A binder for this site on the 2'-5' RNA ligase family protein from Bosea has to satisfy several kinds of chemistry at once: nonpolar helix surfaces, a strand edge with backbone groups to pair, and loops rich in arginine. All structures and binding outcomes here come from computation, not measurement.

Target: MTKPSSRQLNLFGPDVDLGAGSAPPRRRPPRDRDENRYFFAFRPPVDVTHSIDIFGRGLCRSLGSRSRLLGPSRYHITLCGIKGQGEAPAWIIAALKAIGGSVSAPIFDIAFDHARGYGRPGEPRAVFLASTQKISVLDDFYGRLRDAMQANGFRTNSGFNPHLTMFYDEHPVTNAIAPPVCFTVRDLVLIRSIYGASHHDHLARWPLRDRADVV

Starting minibinder, 90 residues: MKFLRDFTPEEKEEAKREMKEWAKKPPTGRLVLGAFNSNDDDDDDDDDNYVRITFYFNDDGDVTDIEIESNDDDDDDDVLELWWNIFFVL

The predicted pose of the binder on its target:
């Protein structure tokens, strides 16, 4: 075995550390310039995207920031995906479509209720919406999707922190209360994000099952 | 559509042929793919939360080696075996 592995050192945190995200920042290697992404996501409905945009602009203004919001066409909740230079080979994209089609669930609701951001001077990071409540059906869906990804040779790190990025900024955001962003998840989308493009391509879509057990 | 572990020998040969055609445009010498999940702070900027797979090509466009890198201590042997079986077995 000639492949190097990363090492990570963890110590117990100090007693004055009130921020859950105050752990040391992860190492940020230089990005390849033409890297494209192919990822599975849930997207809010159009009216909800506009509500997110209003809140995000207000938050950005309150920070004194000039950051651009992602915008209604790009707001999403990432599950998992792949990235690489250039366009992925067609048979790899076909495998991703098989993965997406292999997972199903009834439709379910999401509610995001707070905003956080771990940016610091010189290191802009996502400012995002998330839930203070566990969404068990979302965690279960992700787990099955991750298993299908791994069965196709794509392994991600552990952990899953579903969120919706509004913009990127170097100012931290701690304990911001957001108006609830609520919607029903109705389909899974495979999104292609081309390096340098300002829009997302939707390569495939799989509807979730209706709640057909109401009597 | 089909999971990679279920590929027949014919499907493996088709995948190799497609990779050979992919390698011709442009001639890059390698293909790098990384898998990621929602733990990224930035969809485009955070490379620390994935396993990276590199396919190396010779001048004829054939895959000659596969390299796996990880930013954690997890064992990558099962992932490597899956890709190895596609390209170098049968």
């Amino acid at each position: 075995m000639t492949k190097p592995s990363s090492r990570q050192l963890n110590l117990f945190g100090p007693d004055v550390d009130l921020g859950a995200g105050s752990a040391p920042p992860r190492r940020r290697p230089p990005r390849d310039r033409d890297e494209n992404r192919y990822f599975f996501a849930f997207r809010p409905p159009v009216d909800v995207t506009h509500s997110i945009d209003i809140f995000g602009r207000g938050l950005c203004r309150s920070l004194g920031s000039r950051s651009r919001l992602l915008g209604p066409s790009r707001y999403h909740i990432t599950l998992c995906g792949i990235k690489g230079q250039g366009e992925a080979p067609a048979w790899i994209i076909a495998a991703l479509k098989a993965i997406g089609g292999s997972v199903s669930a009834p439709i379910f609701d999401i509610a995001f209720d707070h905003a956080r951001g771990y940016g610091r001077p010189g290191e802009p990071r996502a400012v995002f919406l998330a839930s203070t409540q566990k969404i068990s059906v979302l965690d279960d869906f992700y787990g099955r999707l991750r298993d299908a990804m791994q069965a196709n040779g794509f392994r991600t790190n552990s952990g899953f922190n579903p969120h919706l990025t509004m913009f990127y900024d170097e100012h931290p955001v701690t304990n911001a209360i957001a108006p609830p962003v609520c919607f029903t998840v109705r389909d899974l989308v495979l999104i292609r994000s081309i390096y340098g493009a300002s829009h997302h391509d939707h390569l495939a879509r799989w509807p979730l099952r209706d709640r057909a057990d109401v009597v | 559509m089909k999971f990679l572990r279920d590929f027949t020998p014919e499907e493996k040969e088709e995948a190799k042929r497609e990779m050979k055609e992919w390698a011709k445009k442009p001639p890059t010498g390698r293909l790098v793919l990384g898998a990621f999940n929602s733990n990224d702070d930035d969809d485009d900027d955070d490379d620390d939360n994935y396993v990276r797979i590199t396919f190396y090509f010779n001048d004829d466009g054939d895959v000659t080696d596969i390299e796996i890198e990880s930013n954690d201590d997890d064992d990558d042997d099962d992932v490597l075996e899956l890709w190895w079986n596609i390209f170098f077995v049968l």

Mutations are always in the binder, and each mutant is compared with the parent sequence, the best design so far.

Asn39→Leu is predicted to be highly detrimental to binding. The asparagine hydrogen-bonds to target Asn161 and the backbone of Ser158 and Gly159, whereas leucine only rests against Asn161. This target loop seems to need a polar partner.

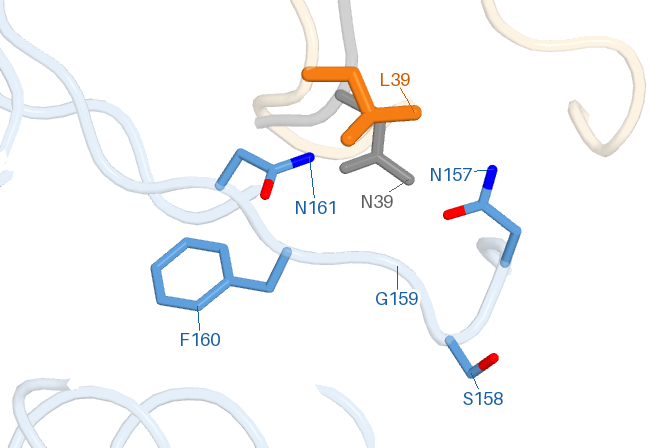
Asn39→Leu beside target residues Asn157 to Asn161, with the old side chain gray, the new one orange and the target blue. The close-ups each come from a single predicted structure, whose polar contacts are dashed; the text counts only contacts that most of the models share.

The Phe36→Glu mutant falls far below the parent in predicted binding. From the binder's first strand, phenylalanine packs against target Arg37, Phe39, Gly81, Ile82 and Lys83 and pairs its backbone with Gly81. Glutamate holds none of these contacts and the binder shifts, probably because a carboxylate is costly to bury where the ring sat.

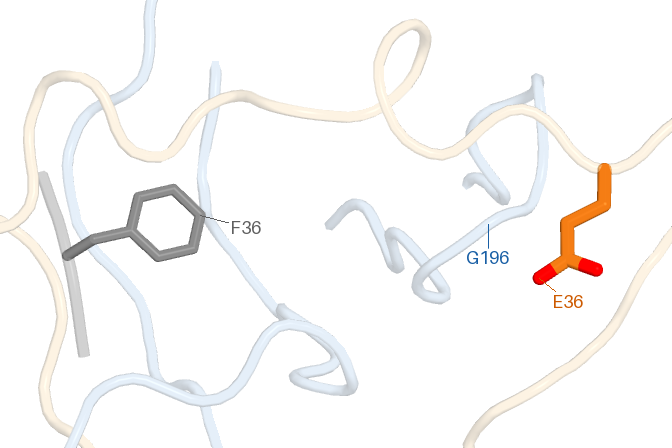
Phe36→Glu near target Gly196, with the old binder overlaid on the new pose.

With Ile53→Trp, predicted affinity drops sharply. Either residue reaches target Phe154 from the second strand, but with tryptophan the binder moves, its Ala35 leaving Phe154 and its Trp83 leaving target Ile92. The indole is likely too bulky for this cluster.

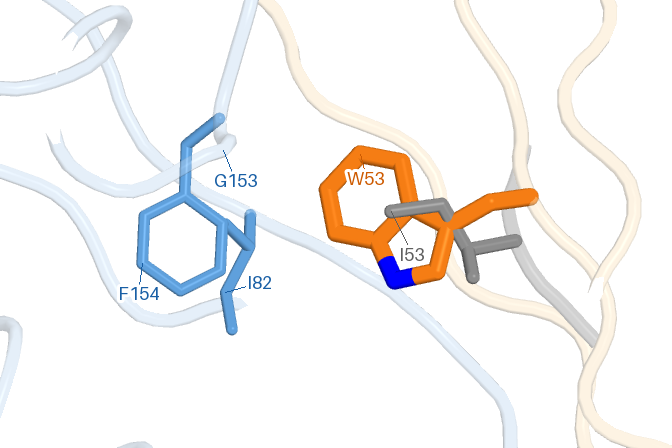
Ile53→Trp with target Ile82, Gly153 and Phe154.

For modelled binding, Phe36→His is very damaging. Histidine keeps the backbone pairing and the packing on target Gly81, Ile82 and Lys83, even adding a hydrogen bond to the Ile82 backbone, but loses Arg37 and Phe39 as the pose shifts. A smaller, polar ring apparently fills the space poorly.

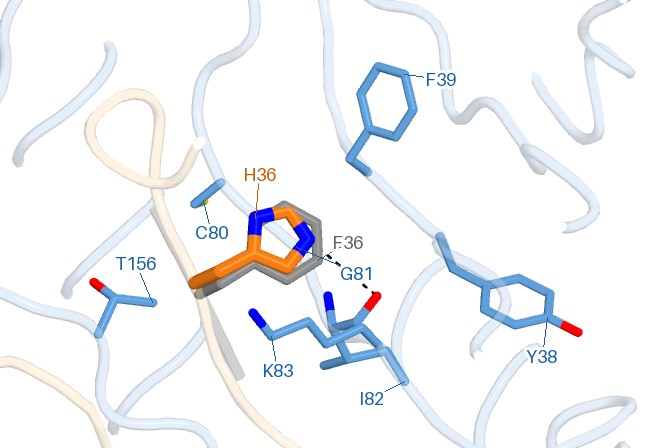
Phe36→His among target Phe39, Gly81, Ile82 and Lys83.

The Leu31→Val/Tyr50→His mutant underperforms the parent in predicted binding. Shortening strand residue 31 removes its contact with target Pro89. In a binder loop, histidine hydrogen-bonds to target Lys83, where tyrosine only grazed Asn157. The lost packing may outweigh the new bond, but the two effects cannot be separated.

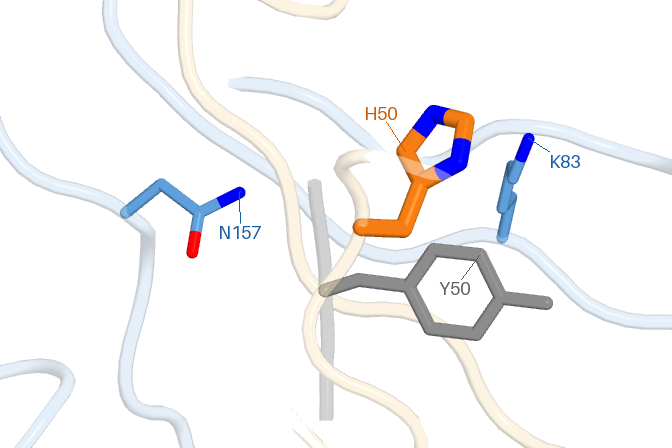
Tyr50→His with target Lys83 and Asn157.

After Asp73→Glu/Leu80→Val, affinity is expected to stay put. Neither loop position 73 nor helix position 80 has a stable target contact before or after, and both mutations preserve chemical character. The pose adjusts, but the starting design remains the parent.

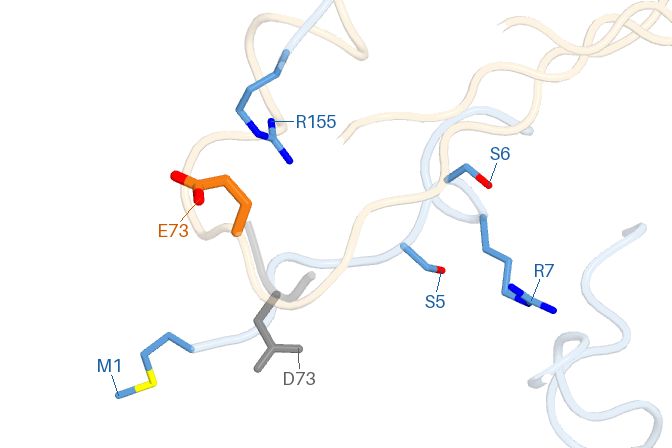
Asp73→Glu with target Met1, Ser5, Ser6, Arg7 and Arg155.

As far as predicted binding goes, Asn49→Pro/Val79→Glu is beneficial. Proline packs against target Asn157, which asparagine only brushed, and may stiffen its loop. In the second helix, glutamate keeps valine's contact with target Gly153, adds packing on Arg155 and hydrogen-bonds to Gln150. A long acidic side chain plausibly suits this polar rim, though either mutation could be responsible. This mutant becomes the parent.

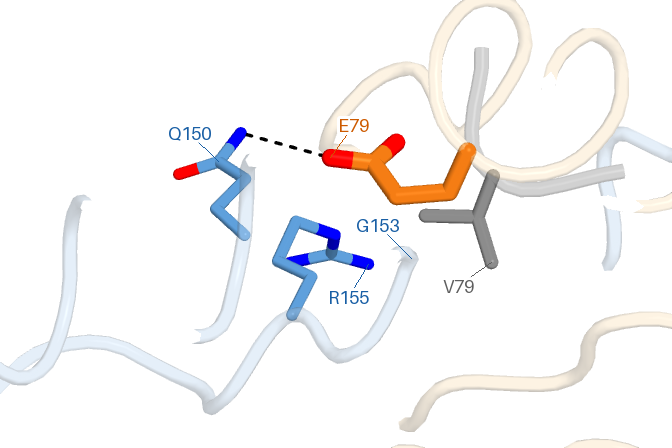
Val79→Glu with target Gln150, Gly153 and Arg155.

The Tyr50→Phe mutant parallels the parent in modelled binding. Without the hydroxyl, and in a shifted pose, the ring leaves the fringe of target Asn157 to lie against Arg28 and Pro29. The new packing brings no net gain, and the mutation is not kept.

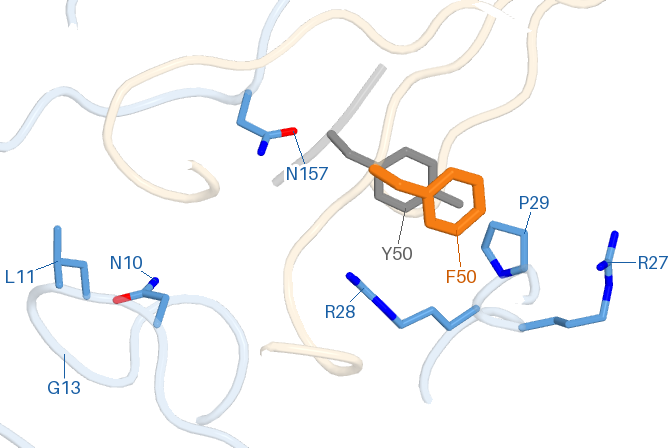
Tyr50→Phe with target Arg27, Arg28, Pro29 and Asn157.

With Gly34→Glu/Asp41→Glu/Asp46→Glu/Tyr50→Phe, affinity is predicted to rise. Glu34 retains glycine's backbone pairing with target Lys83 and adds a salt bridge to Arg28, despite sitting near target Glu35. Glu41 keeps aspartate's hold on target Thr78 and gains a backbone hydrogen bond to Arg37. Position 46, previously unengaged, forms a salt bridge with target Arg27 and pairs its backbone with Arg28, while Phe50 lies along target residues 27 to 29.

Added negative charge and longer reach probably help capture this basic loop. Phe50 alone was neutral, so the gain seems to need at least one of the glutamates. All four mutations join the parent.

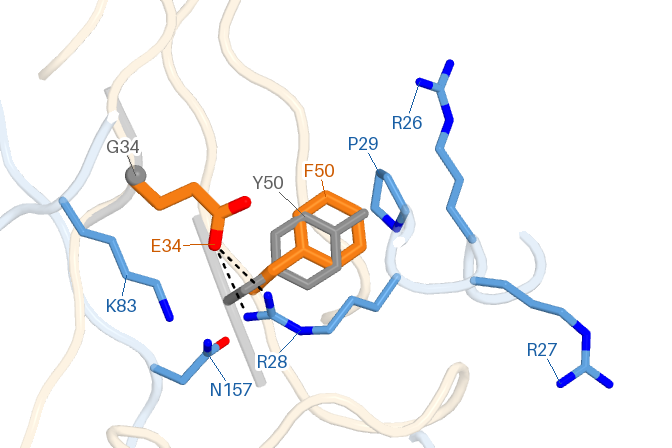
Tyr50→Phe and Gly34→Glu with target Arg26 to Pro29 and Lys83, the old binder overlaid on the new pose.

Phe36→Met is computed to be detrimental to binding. Methionine keeps the backbone pairing and most of the ring's neighbours, but loses target Lys83, and binder Ala35 comes away from target Phe154. Being nonpolar is apparently not enough, and the ring's flat, rigid shape may matter too.

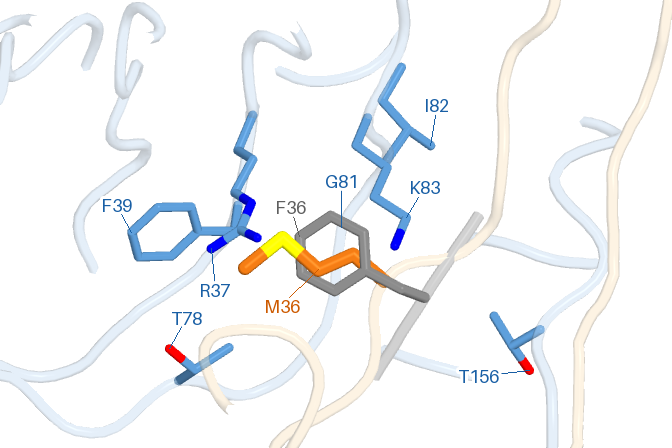
Phe36→Met among target Arg37, Phe39, Gly81, Ile82 and Lys83.

The Leu4→Val/Asp44→Asn/Asn71→Phe/Asp72→Asn mutant trails the parent badly in predicted binding. In the parent, Leu4 contacts target Trp91 and Asn152, Asn71 touches Arg26, and Asp44 and Asp72 form salt bridges with Arg31 and Arg155. The mutant cannot be placed reliably on the target, so its contacts are unknown. Removing two charges that face arginines is a plausible cause, but no one mutation can be blamed.

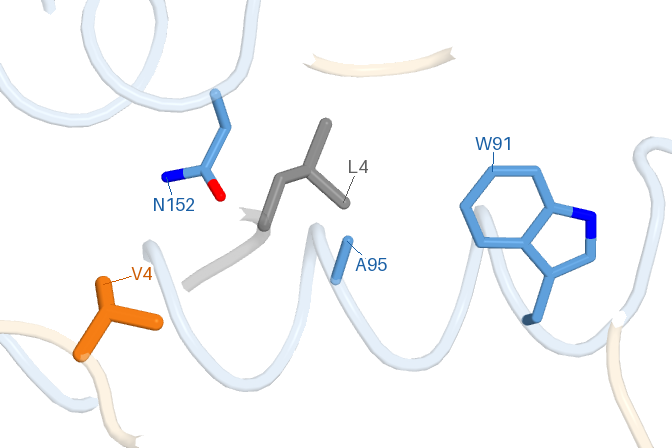
Leu4→Val with target Trp91, Ala95 and Asn152, the mutant overlaid on the earlier design's pose.

With Glu41→Asp/Asp42→Ala/Asp43→Ser/Phe50→His, affinity is expected to fall. Asp41 trades target Thr78 for a salt bridge to Arg37. Ala42 gives up a hydrogen bond to target Tyr168 and settles against Phe128 and His163, Ser43 loses a backbone bond to target Arg31, and His50 keeps little of the packing along target residues 27 to 29. Binder Asp44 and Asp47 also lose salt bridges, suggesting that the less acidic loop grips the arginines more loosely.

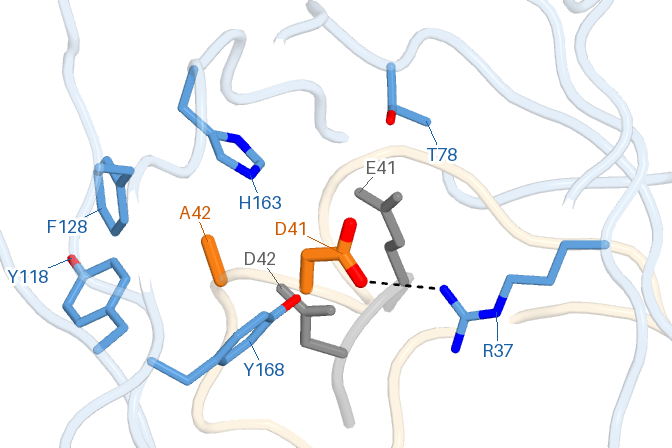
Glu41→Asp and Asp42→Ala with target Arg37, Thr78, Phe128, His163 and Tyr168, the old binder overlaid on the new pose.

Pro26→His is beneficial for predicted binding. Proline has no stable target contact in this loop, and histidine only skims target Glu87. Elsewhere, binder Glu34 is no longer close to the like charge of target Glu35, but the contacts do not clearly explain the gain. The mutation is carried forward.

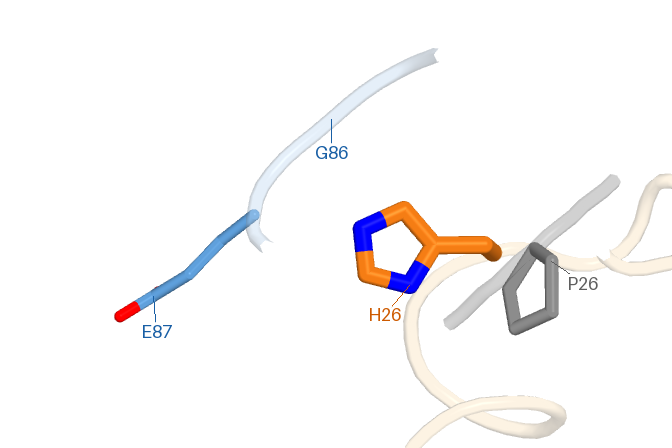
Pro26→His beside target Gly86 and Glu87.

The Met1→Tyr/Asp77→Gln mutant matches the parent in computed binding. Tyrosine covers target Lys97 and Ala98 as methionine does, adding Ala94, while helix position 77 moves from target Lys3 to Ser6. These peripheral positions look tolerant, and the parent stays as it is.

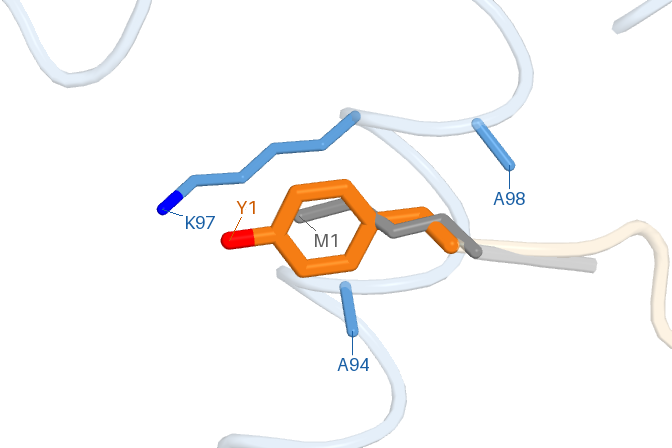
Met1→Tyr against target Ala94, Lys97 and Ala98.

After Leu4→Phe, predicted affinity holds steady. The ring keeps leucine's contacts with target Asn152 and also reaches Trp91 and Ala95, but binder Glu79 loses its hydrogen bond to target Gln150. Gains and losses may cancel, and leucine is retained.

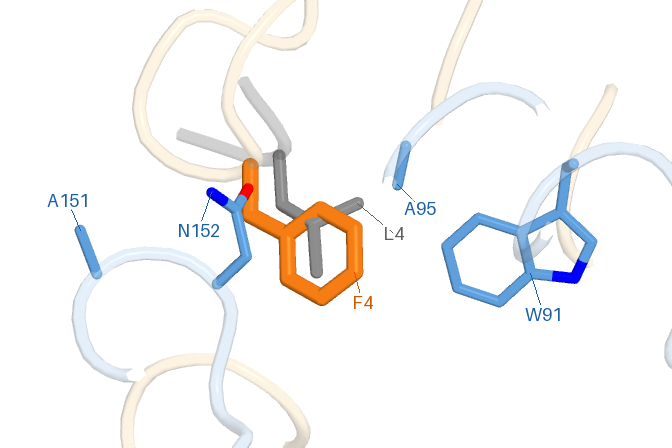
Leu4→Phe with target Trp91, Ala95, Ala151 and Asn152.

Phe36→His, made in the current parent, is detrimental to modelled binding. Histidine again holds target Gly81, Ile82 and Lys83 but misses Arg37 and Phe39, and binder Ser38 loses its backbone pairing with target Leu79. The contacts gained since the start do not seem to make the phenyl ring dispensable.

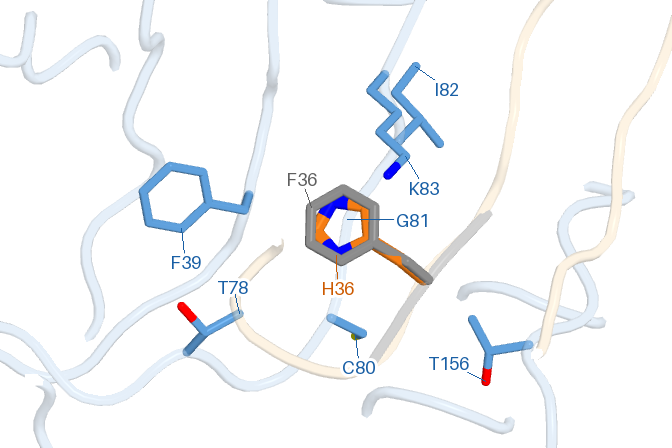
Phe36→His among target Phe39, Thr78, Gly81, Ile82 and Lys83.

The Trp84→Val mutant underperforms the parent in predicted binding. Tryptophan reaches from the second helix to target Pro4, while valine makes no lasting contact, and binder Trp83 also loses target Ile92. The indole may both cover the proline and support its neighbour, and valine is less suited to a helix.

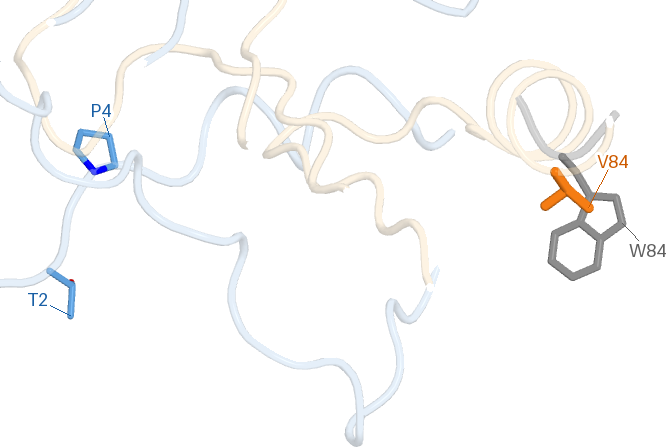
Trp84→Val with target Thr2 and Pro4.

The best design overall carries Pro26→His/Gly34→Glu/Asp41→Glu/Asp46→Glu/Asn49→Pro/Tyr50→Phe/Val79→Glu. It is predicted to bind far better than the starting design, with a confidently modelled interface.

Final sequence: MKFLRDFTPEEKEEAKREMKEWAKKHPTGRLVLEAFNSNDEDDDDEDDPFVRITFYFNDDGDVTDIEIESNDDDDDDDELELWWNIFFVL

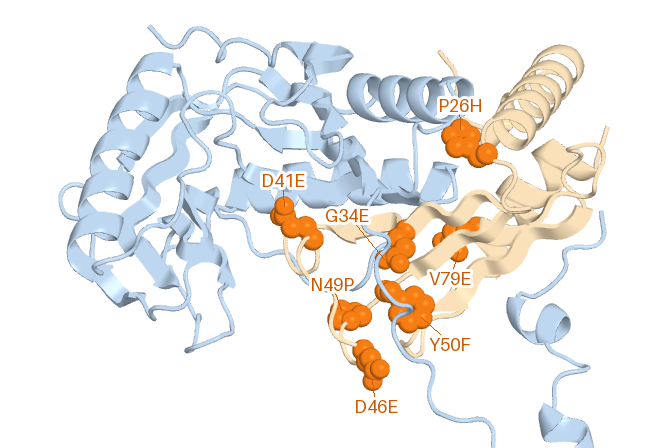
The final complex, with the target pale blue, the binder pale orange and side chains that differ from the start as orange spheres.

For this target, the predictions favor a binder strand and adjoining loop that pair through positions 34, 36 and 38 with the backbone of target Lys83, Gly81 and Leu79. Phenylalanine at 36 beats every acidic, polar or flexible replacement tried. They also favor a moderately sized nonpolar residue at 53 against target Phe154, a hydrogen-bonding residue at 39 beside the loop around target Gly159, and a large aromatic at 84 over target Pro4. Binder Phe7, Met19, Trp83 and Phe87 cover target Trp91 in the model, though none was varied.

Around this core, the predictions favor acidic side chains facing target Arg27, Arg28, Arg31 and Arg155, including glutamates at binder positions 34, 46 and 79, although this evidence comes from combined mutations. Histidine at 26 is favored for unclear reasons. The changes they argue against are stripping charge from the acidic loops, crowding position 53, making 39 nonpolar, and replacing the rings at 36 or 84 with smaller side chains.